Scientist: The target is a TerD family protein from Cyanobacteriota: MSIDLDRGGILNLTREFPGLRYAGIGLGWDLNPDRAEEAFDLDASVFMLGADRQIPNELFFVFYNNLKSPDGAIEHFGDSRTGEGSGDDESIEIDLSRVSPDIEEILFVVTIHDSEVRNQNFGRIQNAFIRIYDISTNIEILRYNLQEQFSQETAIEFGKLYRQSDAWVFQALGCGYSDRLQSFVDRYAS

The starting minibinder is: QSSSSLSADGRIDLNNAAAQAFQRYMITLKRLKRLIRRLRAARASGSSSSAGGFTEEDRRRARRAIRYLRASGLLTPRARALLRRYERLLQ

This is the structural model for those sequences.
Amino acid sequence: MSIDLDRGGILNLTREFPGLRYAGIGLGWDLNPDRAEEAFDLDASVFMLGADRQIPNELFFVFYNNLKSPDGAIEHFGDSRTGEGSGDDESIEIDLSRVSPDIEEILFVVTIHDSEVRNQNFGRIQNAFIRIYDISTNIEILRYNLQEQFSQETAIEFGKLYRQSDAWVFQALGCGYSDRLQSFVDRYAS
Amino acid sequence: QSSSSLSADGRIDLNNAAAQAFQRYMITLKRLKRLIRRLRAARASGSSSSAGGFTEEDRRRARRAIRYLRASGLLTPRARALLRRYERLLQ
Repeated sequence: MSIDLDRGGILNLTREFPGLRYAGIGLGWDLNPDRAEEAFDLDASVFMLGADRQIPNELFFVFYNNLKSPDGAIEHFGDSRTGEGSGDDESIEIDLSRVSPDIEEILFVVTIHDSEVRNQNFGRIQNAFIRIYDISTNIEILRYNLQEQFSQETAIEFGKLYRQSDAWVFQALGCGYSDRLQSFVDRYAS
Repeated sequence: QSSSSLSADGRIDLNNAAAQAFQRYMITLKRLKRLIRRLRAARASGSSSSAGGFTEEDRRRARRAIRYLRASGLLTPRARALLRRYERLLQ
């Protein structure tokens, strides 16, 4: 049974799912059904942060132009294994056992492509979610459905995985920003 | 395969041509998957009505997306197999 998290909700993955090694991260959203033009395109990015909340180098920023982290732990599958009816629009896979010991936090950020040119924001997107599933069983473990009301925001820190002693913990964030992806790069890759 | 994300000054540059090409590829693939999801839903319900089904404009958009993805040079073997499946659905 999948656990539904609210904003700020926390789940200790290691304790609740002691056999979990290969975690799938699915992200999805609904488009306005009345507008055939579509046109909300979200991009998912991953920042693998050390204790100083910085990426150790540019390769620990996993996004559309760097699909695999250097420790072999994270792979971004944009053309995806999830096209077979899962509902996910973006798919990220994590081998938790391979995450570099220098990494304390794995942050999932979603941004709107061309938001300024298209005058788009998260106030116009519905049913956005992040979910975690066990890749080995394809069973959904947890889900955070974005229920927060946004108006001007063009980016969301959706959730994060972080180390707590010998455990991996997920926290749903849902923190909205009026930033572009470059702003997060500047913040986390100083 | 993947292009460097660094600019000449060592800073991560999201605006270089390679980064933009990957972004367009990924966005196009996501849009195509949504169109195919709509097609499958329309066939499963037995509805082909113009009120909420899969239109000829949707079909043209899906075919255009496939042409773009094939010309991108970025397809993996798995994505190529997926596109062949989608082409059959769009016939």

Colleague: All structures and binding changes here are computed predictions, not experimental observations.

Scientist: Round 1 makes F22T and R34Y in the binder's first helix. Phe22 packs on the target's Tyr64 and Asn65, while Arg34 lies against its Trp29 and Leu31 and forms a salt bridge with Asp89. Is predicted binding better?

Colleague: No, about the same, so the starting design remains our template, the best so far. Thr22 keeps the packing and hydrogen-bonds to Asn65, while Tyr34 finds no steady partner. Gain and loss may cancel.

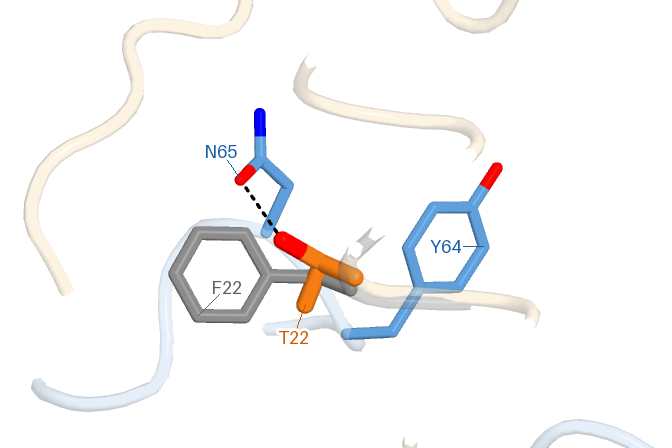
F22T beside the target's Tyr64 and Asn65, with the old side chain gray, the new one orange and target residues blue. Here and below, any dashes link polar atoms that lie close in one sampled model; some don't hold up in repeat predictions, and the text doesn't count them.

Scientist: Round 2 is R61M, in the second helix, where Arg61 grazes the target's Glu37. Is binding gained or reduced?

Colleague: Neither, by prediction, so the template stays. Met61 packs on Glu37, apparently to little effect.

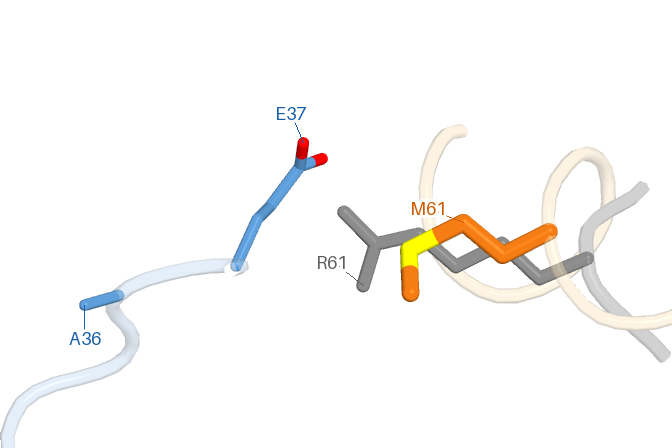
R61M with the target's Ala36 and Glu37.

Scientist: Round 3 makes S3Q and S5D in the N-terminal loop. Ser3 brushes the target's Asn65, and Ser5 rests on its Phe63. Better, worse or a tie?

Colleague: A predicted tie, and neither is kept. Gln3 only skims the target's Leu59, and Asp5 its Asn65, so this loop may contribute little.

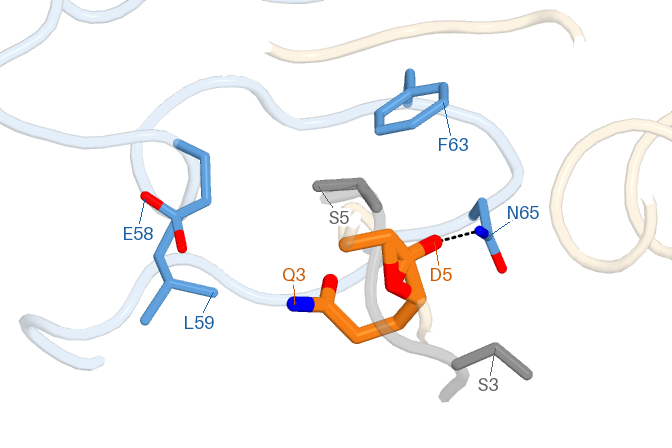
S3Q and S5D with the target's Glu58, Leu59, Phe63 and Asn65.

Scientist: Round 4 pairs S3V with L29Y. Ser3 brushes the target's Asn65, and Leu29, in the first helix, packs on its Asp79. How would this fare against the template?

Colleague: Likely better, and it becomes the template. Val3 and Tyr29 make only glancing contact with those same partners, but the binder's Lys33 gains a salt bridge to Asp79. The benefit may be indirect, and neither mutation can be singled out.

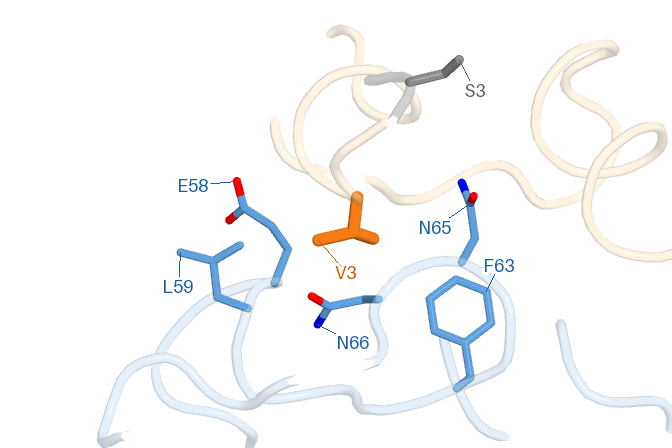
S3V with the target's Glu58, Leu59, Phe63, Asn65 and Asn66, the old binder laid onto the new pose.

Scientist: Round 5 makes M26I and K33M in the first helix. Met26 packs on the target's Tyr64, and Lys33 pairs with its Asp79. Does that favor binding or disfavor it?

Colleague: The prediction disfavors it, so both are dropped. Ile26 still meets Tyr64, but Met33 has no lasting contact. The lost salt bridge or isoleucine's branched shape could be responsible.

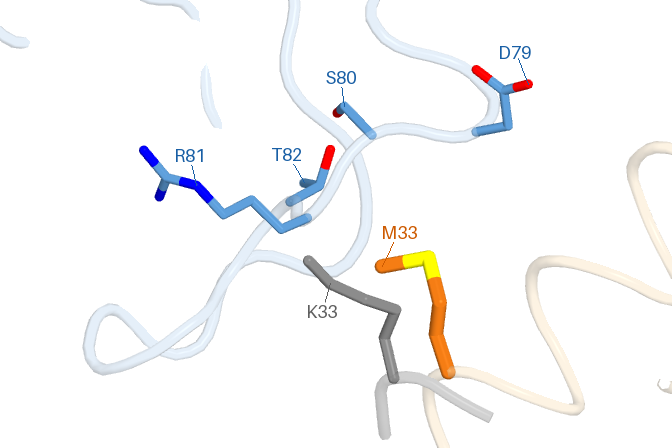
K33M with the target's Asp79, Ser80, Arg81 and Thr82.

Scientist: Round 6 is Q23H. Gln23, in the first helix, hydrogen-bonds to the target's Asp43, Tyr64 and His113. Is the binder expected to bind better?

Colleague: Yes, and His23 joins the template. It keeps the hydrogen bonds to Asp43 and Tyr64 and packs against both, as well as His113. A flat, polar ring probably fills this site more snugly.

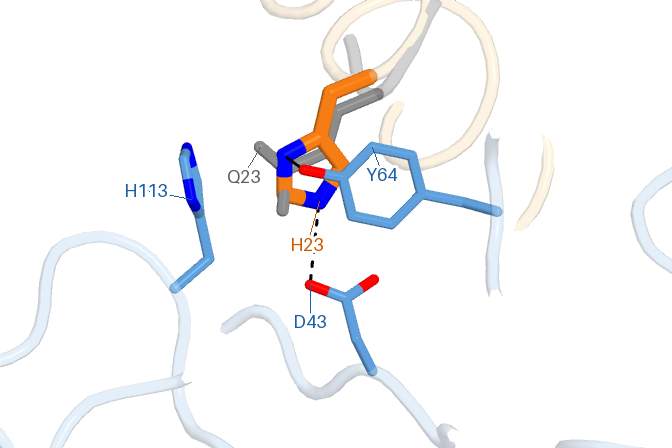
Q23H with the target's Asp43, Tyr64 and His113.

Scientist: Round 7 makes F22Y and R37K in that helix. Phe22 lies on the target's Tyr64 and Asn65, and Arg37 pairs with its Asp89. Is binding gained or reduced?

Colleague: Reduced, in the prediction, so neither is kept. Tyr22 trades Asn65 for the target's Leu67, and Lys37 loses the salt bridge despite keeping the charge. Either shift might cost binding.

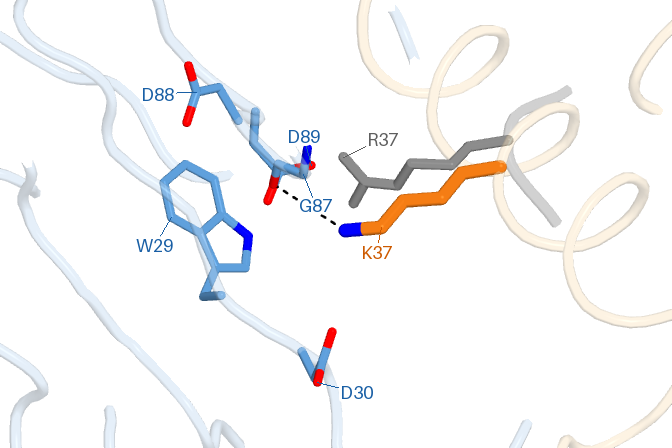
R37K with the target's Trp29, Asp30, Gly87, Asp88 and Asp89.

Scientist: Round 8 makes A19V and K33F, also in the first helix. Ala19 grazes the target's Tyr64 and Asn65, and Lys33 now hydrogen-bonds to its Arg81 backbone. Better, worse or a tie?

Colleague: Predicted better, and both carry forward. Val19 packs on Asn65, and Phe33 on the target's Asp79 and Ser80. The larger nonpolar faces plausibly cover these loops better, though their shares can't be separated.

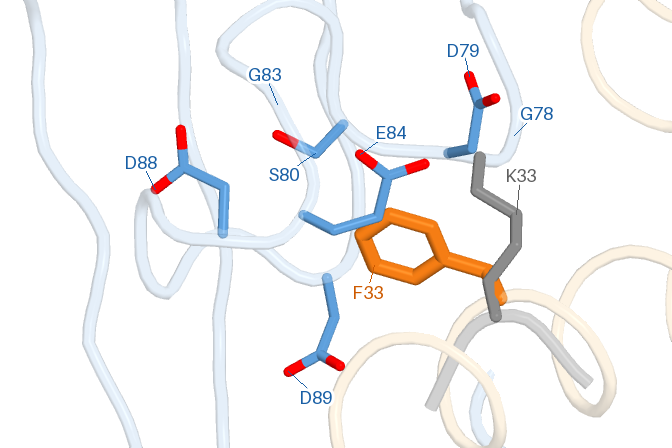
K33F with the target's Gly78, Asp79, Ser80, Gly83, Glu84, Asp88 and Asp89.

Scientist: Round 9 makes V3H and L82P. Val3's backbone hydrogen-bonds to the target's Asn65, and Leu82, in the third helix, skims its Asp79. How would this compare?

Colleague: Likely on par, leaving the template unchanged. His3 just brushes Asn65, and Pro82 makes no steady contact. Both positions seem peripheral, although proline usually strains a helix.

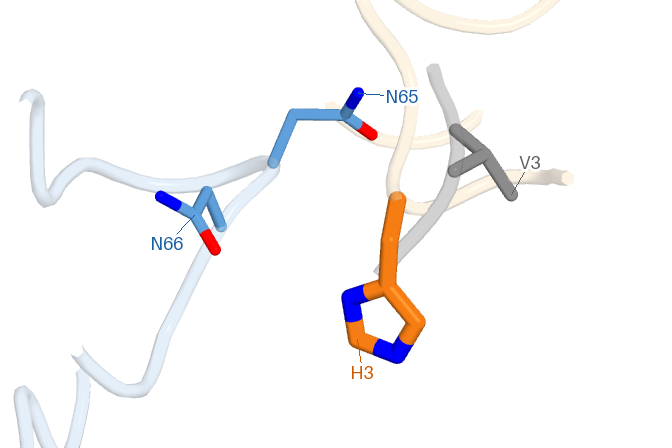
V3H with the target's Asn65 and Asn66.

Scientist: Round 10 is R37N. Arg37 packs on the target's Glu84 and forms a salt bridge with its Asp89. Is binding favored or disfavored?

Colleague: Neither, the model suggests, and Arg37 stays. The shorter Asn37 loses both contacts, so that salt bridge appears dispensable here.

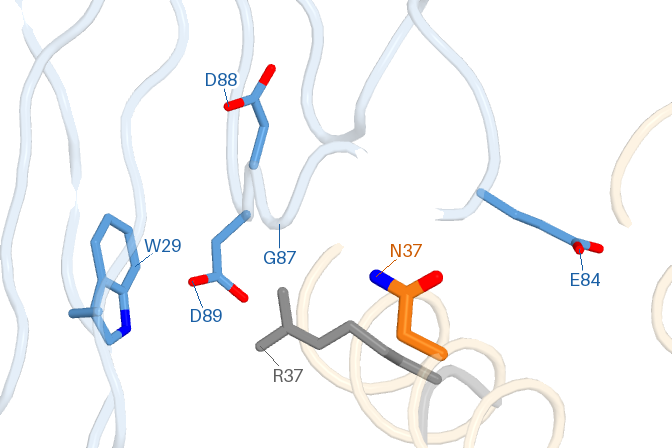
R37N with the target's Trp29, Glu84, Gly87, Asp88 and Asp89.

Scientist: Round 11 is F22R. Phe22 now packs only on the target's Asn65. Is predicted binding better?

Colleague: Yes, and Arg22 enters the template. It also packs on Asn65, so its own contacts don't explain the gain. Nearby, the binder's Tyr25 gains a hydrogen bond to the target's Asp79, and Met26 reaches its Leu67. A positive charge may also suit this acidic target.

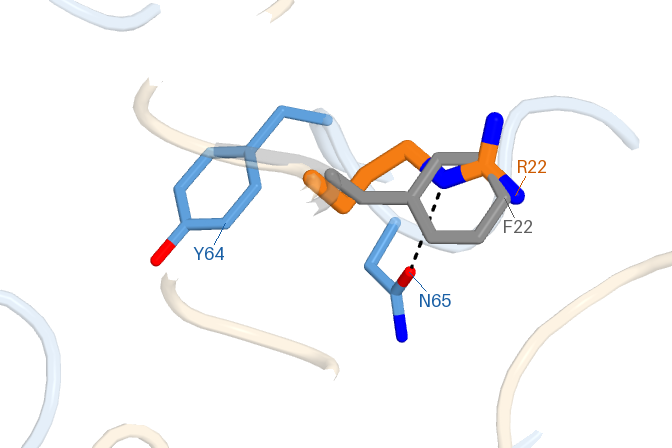
F22R with the target's Tyr64 and Asn65.

Scientist: Round 12 is G52E, in a binder loop with no steady target contact. Is binding gained or reduced?

Colleague: It's predicted to be unchanged, so Gly52 stays. Glu52 finds no partner either, presumably being too far away.

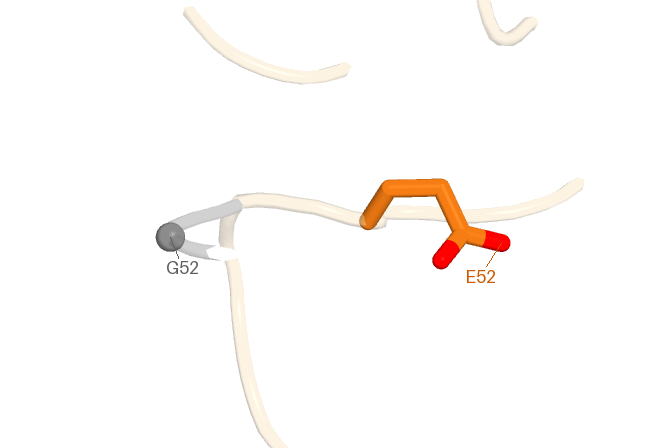
G52E, with the old binder laid onto the new pose and no target residue close enough to draw.

Scientist: Round 13 makes H23K and F33R. His23 hydrogen-bonds to the target's Asp43 and Tyr64, and Phe33 now lies along its loop from Arg81 to Glu84. Better, worse or a tie?

Colleague: Far worse, by prediction, and both are dropped. Lys23 touches Tyr64 and His113 without those hydrogen bonds, and Arg33 merely skims the loop. Positive charge seems a poor substitute for fit, though the loss can't be divided between them.

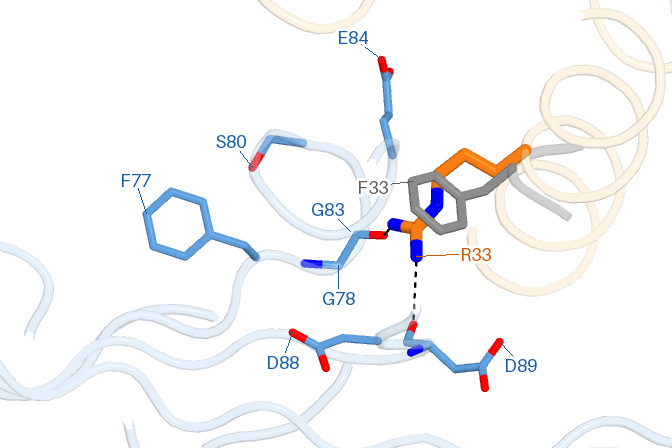
F33R with the target's Phe77, Gly78, Ser80, Gly83, Glu84, Asp88 and Asp89.

Scientist: Round 14 makes M26I and R37F. Met26 now spans the target's Tyr64, Leu67, Gly78 and Asp79, while Arg37 engages its Glu84, Asp88 backbone and Asp89. How would this fare?

Colleague: Likely far worse, so the template stands. Ile26 retains only Tyr64, and Phe37 has no stable contact. Since asparagine was tolerated at 37 earlier, I suspect the loss of methionine's flexible reach, but M26I never appears alone.

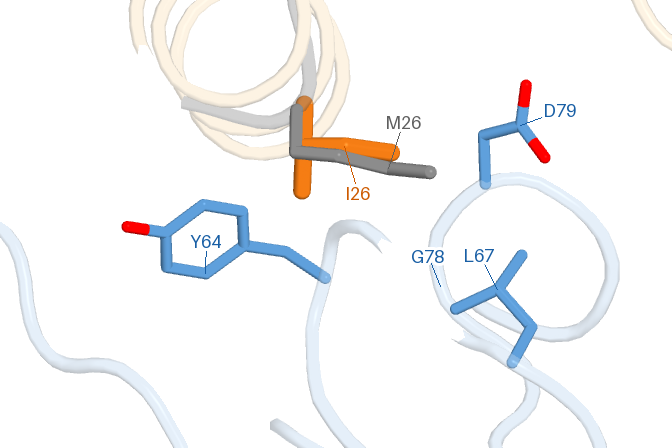
M26I with the target's Tyr64, Leu67, Gly78 and Asp79.

Scientist: Round 15 makes Y29L and F33Q. Tyr29 packs on the target's Gly78 and Asp79 and hydrogen-bonds to its Arg81 backbone, while Phe33 covers Arg81 to Glu84. Is binding favored or disfavored?

Colleague: Disfavored, the model says, so both aromatics stay. Leu29 hardly reaches Asp79, and Gln33 hydrogen-bonds to Asp79 and the target's Ser80 backbone. Those bonds apparently can't replace the rings' broad coverage.

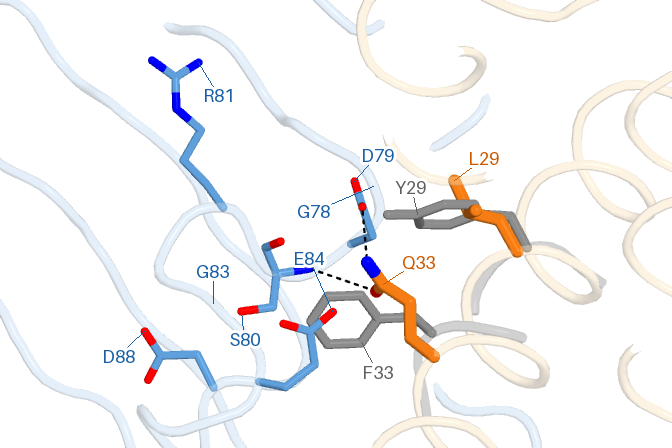
Y29L and F33Q with the target's Gly78, Asp79, Ser80, Arg81, Gly83, Glu84 and Asp88.

Scientist: Round 16 is R22L, where Arg22 rests on the target's Asn65. Is the binder expected to bind better?

Colleague: No, worse, and Arg22 stays. Leu22 still packs on Asn65, but the binder's Tyr25 lets go of the target's Asp79, and Met26 of its Leu67. As with phenylalanine, a nonpolar side chain may suit these polar surroundings less well.

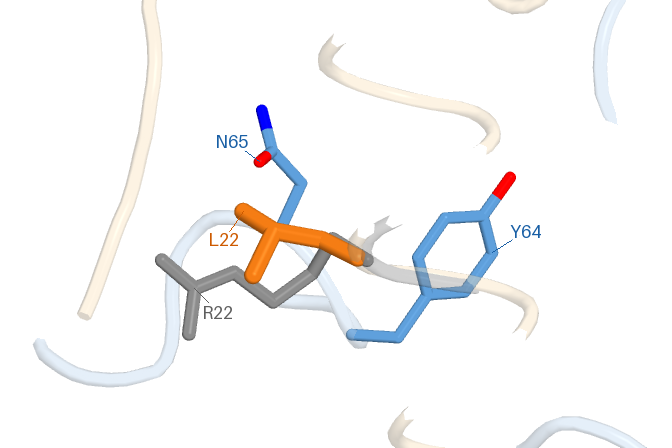
R22L with the target's Tyr64 and Asn65.

Scientist: Round 17 is H23N. His23 sits among the target's Asp43, Tyr64 and His113. Is binding gained or reduced?

Colleague: Predicted to be reduced, so His23 stays. Asn23 packs on Tyr64 and hydrogen-bonds to His113 but loses Asp43. Glutamine and histidine both reached that aspartate, and asparagine is probably too short.

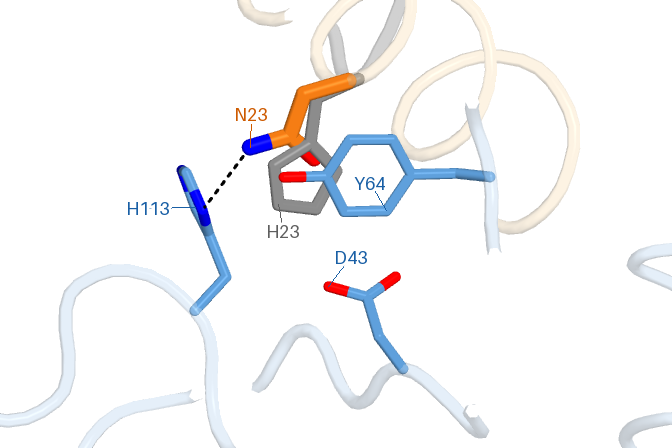
H23N with the target's Asp43, Tyr64 and His113.

Scientist: Round 18 makes R37M and R40K in the first helix. Arg37 forms a salt bridge with the target's Asp89, and Arg40 with its Glu84. Better, worse or a tie?

Colleague: Worse, by prediction, and neither is kept. Met37 and Lys40 both pack on Glu84 without salt bridges. Losing these charge pairs together may cost more than losing Arg37's alone did.

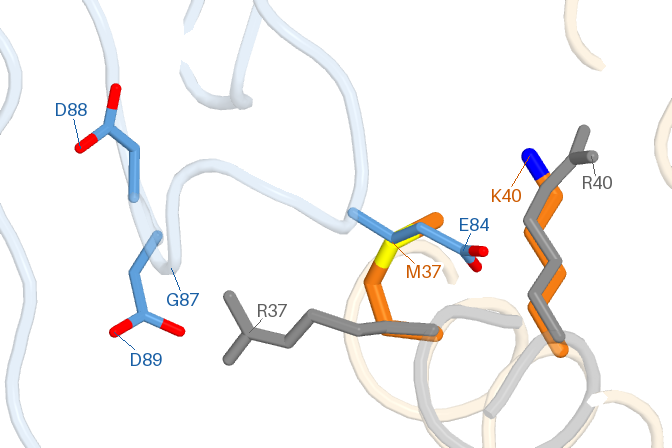
R37M and R40K with the target's Glu84, Gly87, Asp88 and Asp89.

Scientist: Which design is best overall?

Colleague: The round 11 template, carrying S3V, A19V, F22R, Q23H, L29Y and K33F. It is predicted to bind far better than the start, with a confidently modelled interface: QSVSSLSADGRIDLNNAAVQARHRYMITYKRLFRLIRRLRAARASGSSSSAGGFTEEDRRRARRAIRYLRASGLLTPRARALLRRYERLLQ

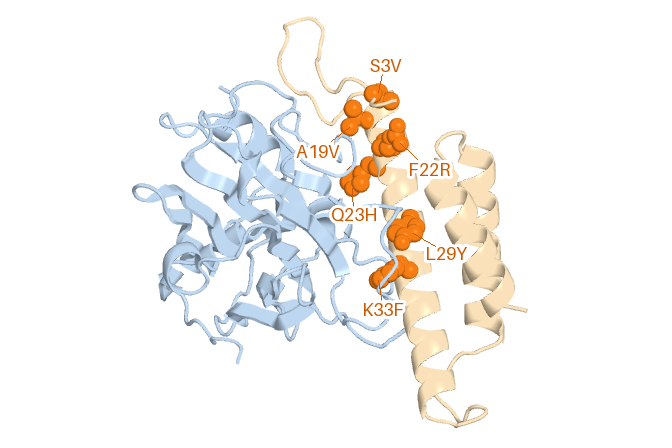
The final complex, with the target pale blue, the binder pale orange and side chains that differ from the start as orange spheres.

Scientist: So what does this target want from a binder?

Colleague: The predictions favor a first helix that combines close fit with positive charge. The clearest preferences are histidine at binder position 23, against the target's Asp43, Tyr64 and His113, and arginine at 22, beside its Asn65. Paired mutations suggest a long, flexible Met26 and aromatic Tyr29 and Phe33 along the target's loop from Gly78 to Glu84.

Around these, the binder's Lys30 pairs with the target's Asp43 and Glu90, Arg31 with Asp41, Arg34 and Arg37 with Asp89, and Arg40 with Glu84. The binder's Ile12 and Leu14 cover a hydrophobic patch including the target's Phe61, Phe63 and Leu181. Positions 12, 14, 30 and 31 are never varied, so their importance is inferred from contacts alone.

The predictions argue against a nonpolar residue in place of Arg22 or a short one at 23. More tentatively, they discourage isoleucine at 26, giving up the rings at 29 and 33, and removing the arginines at 37 and 40 together.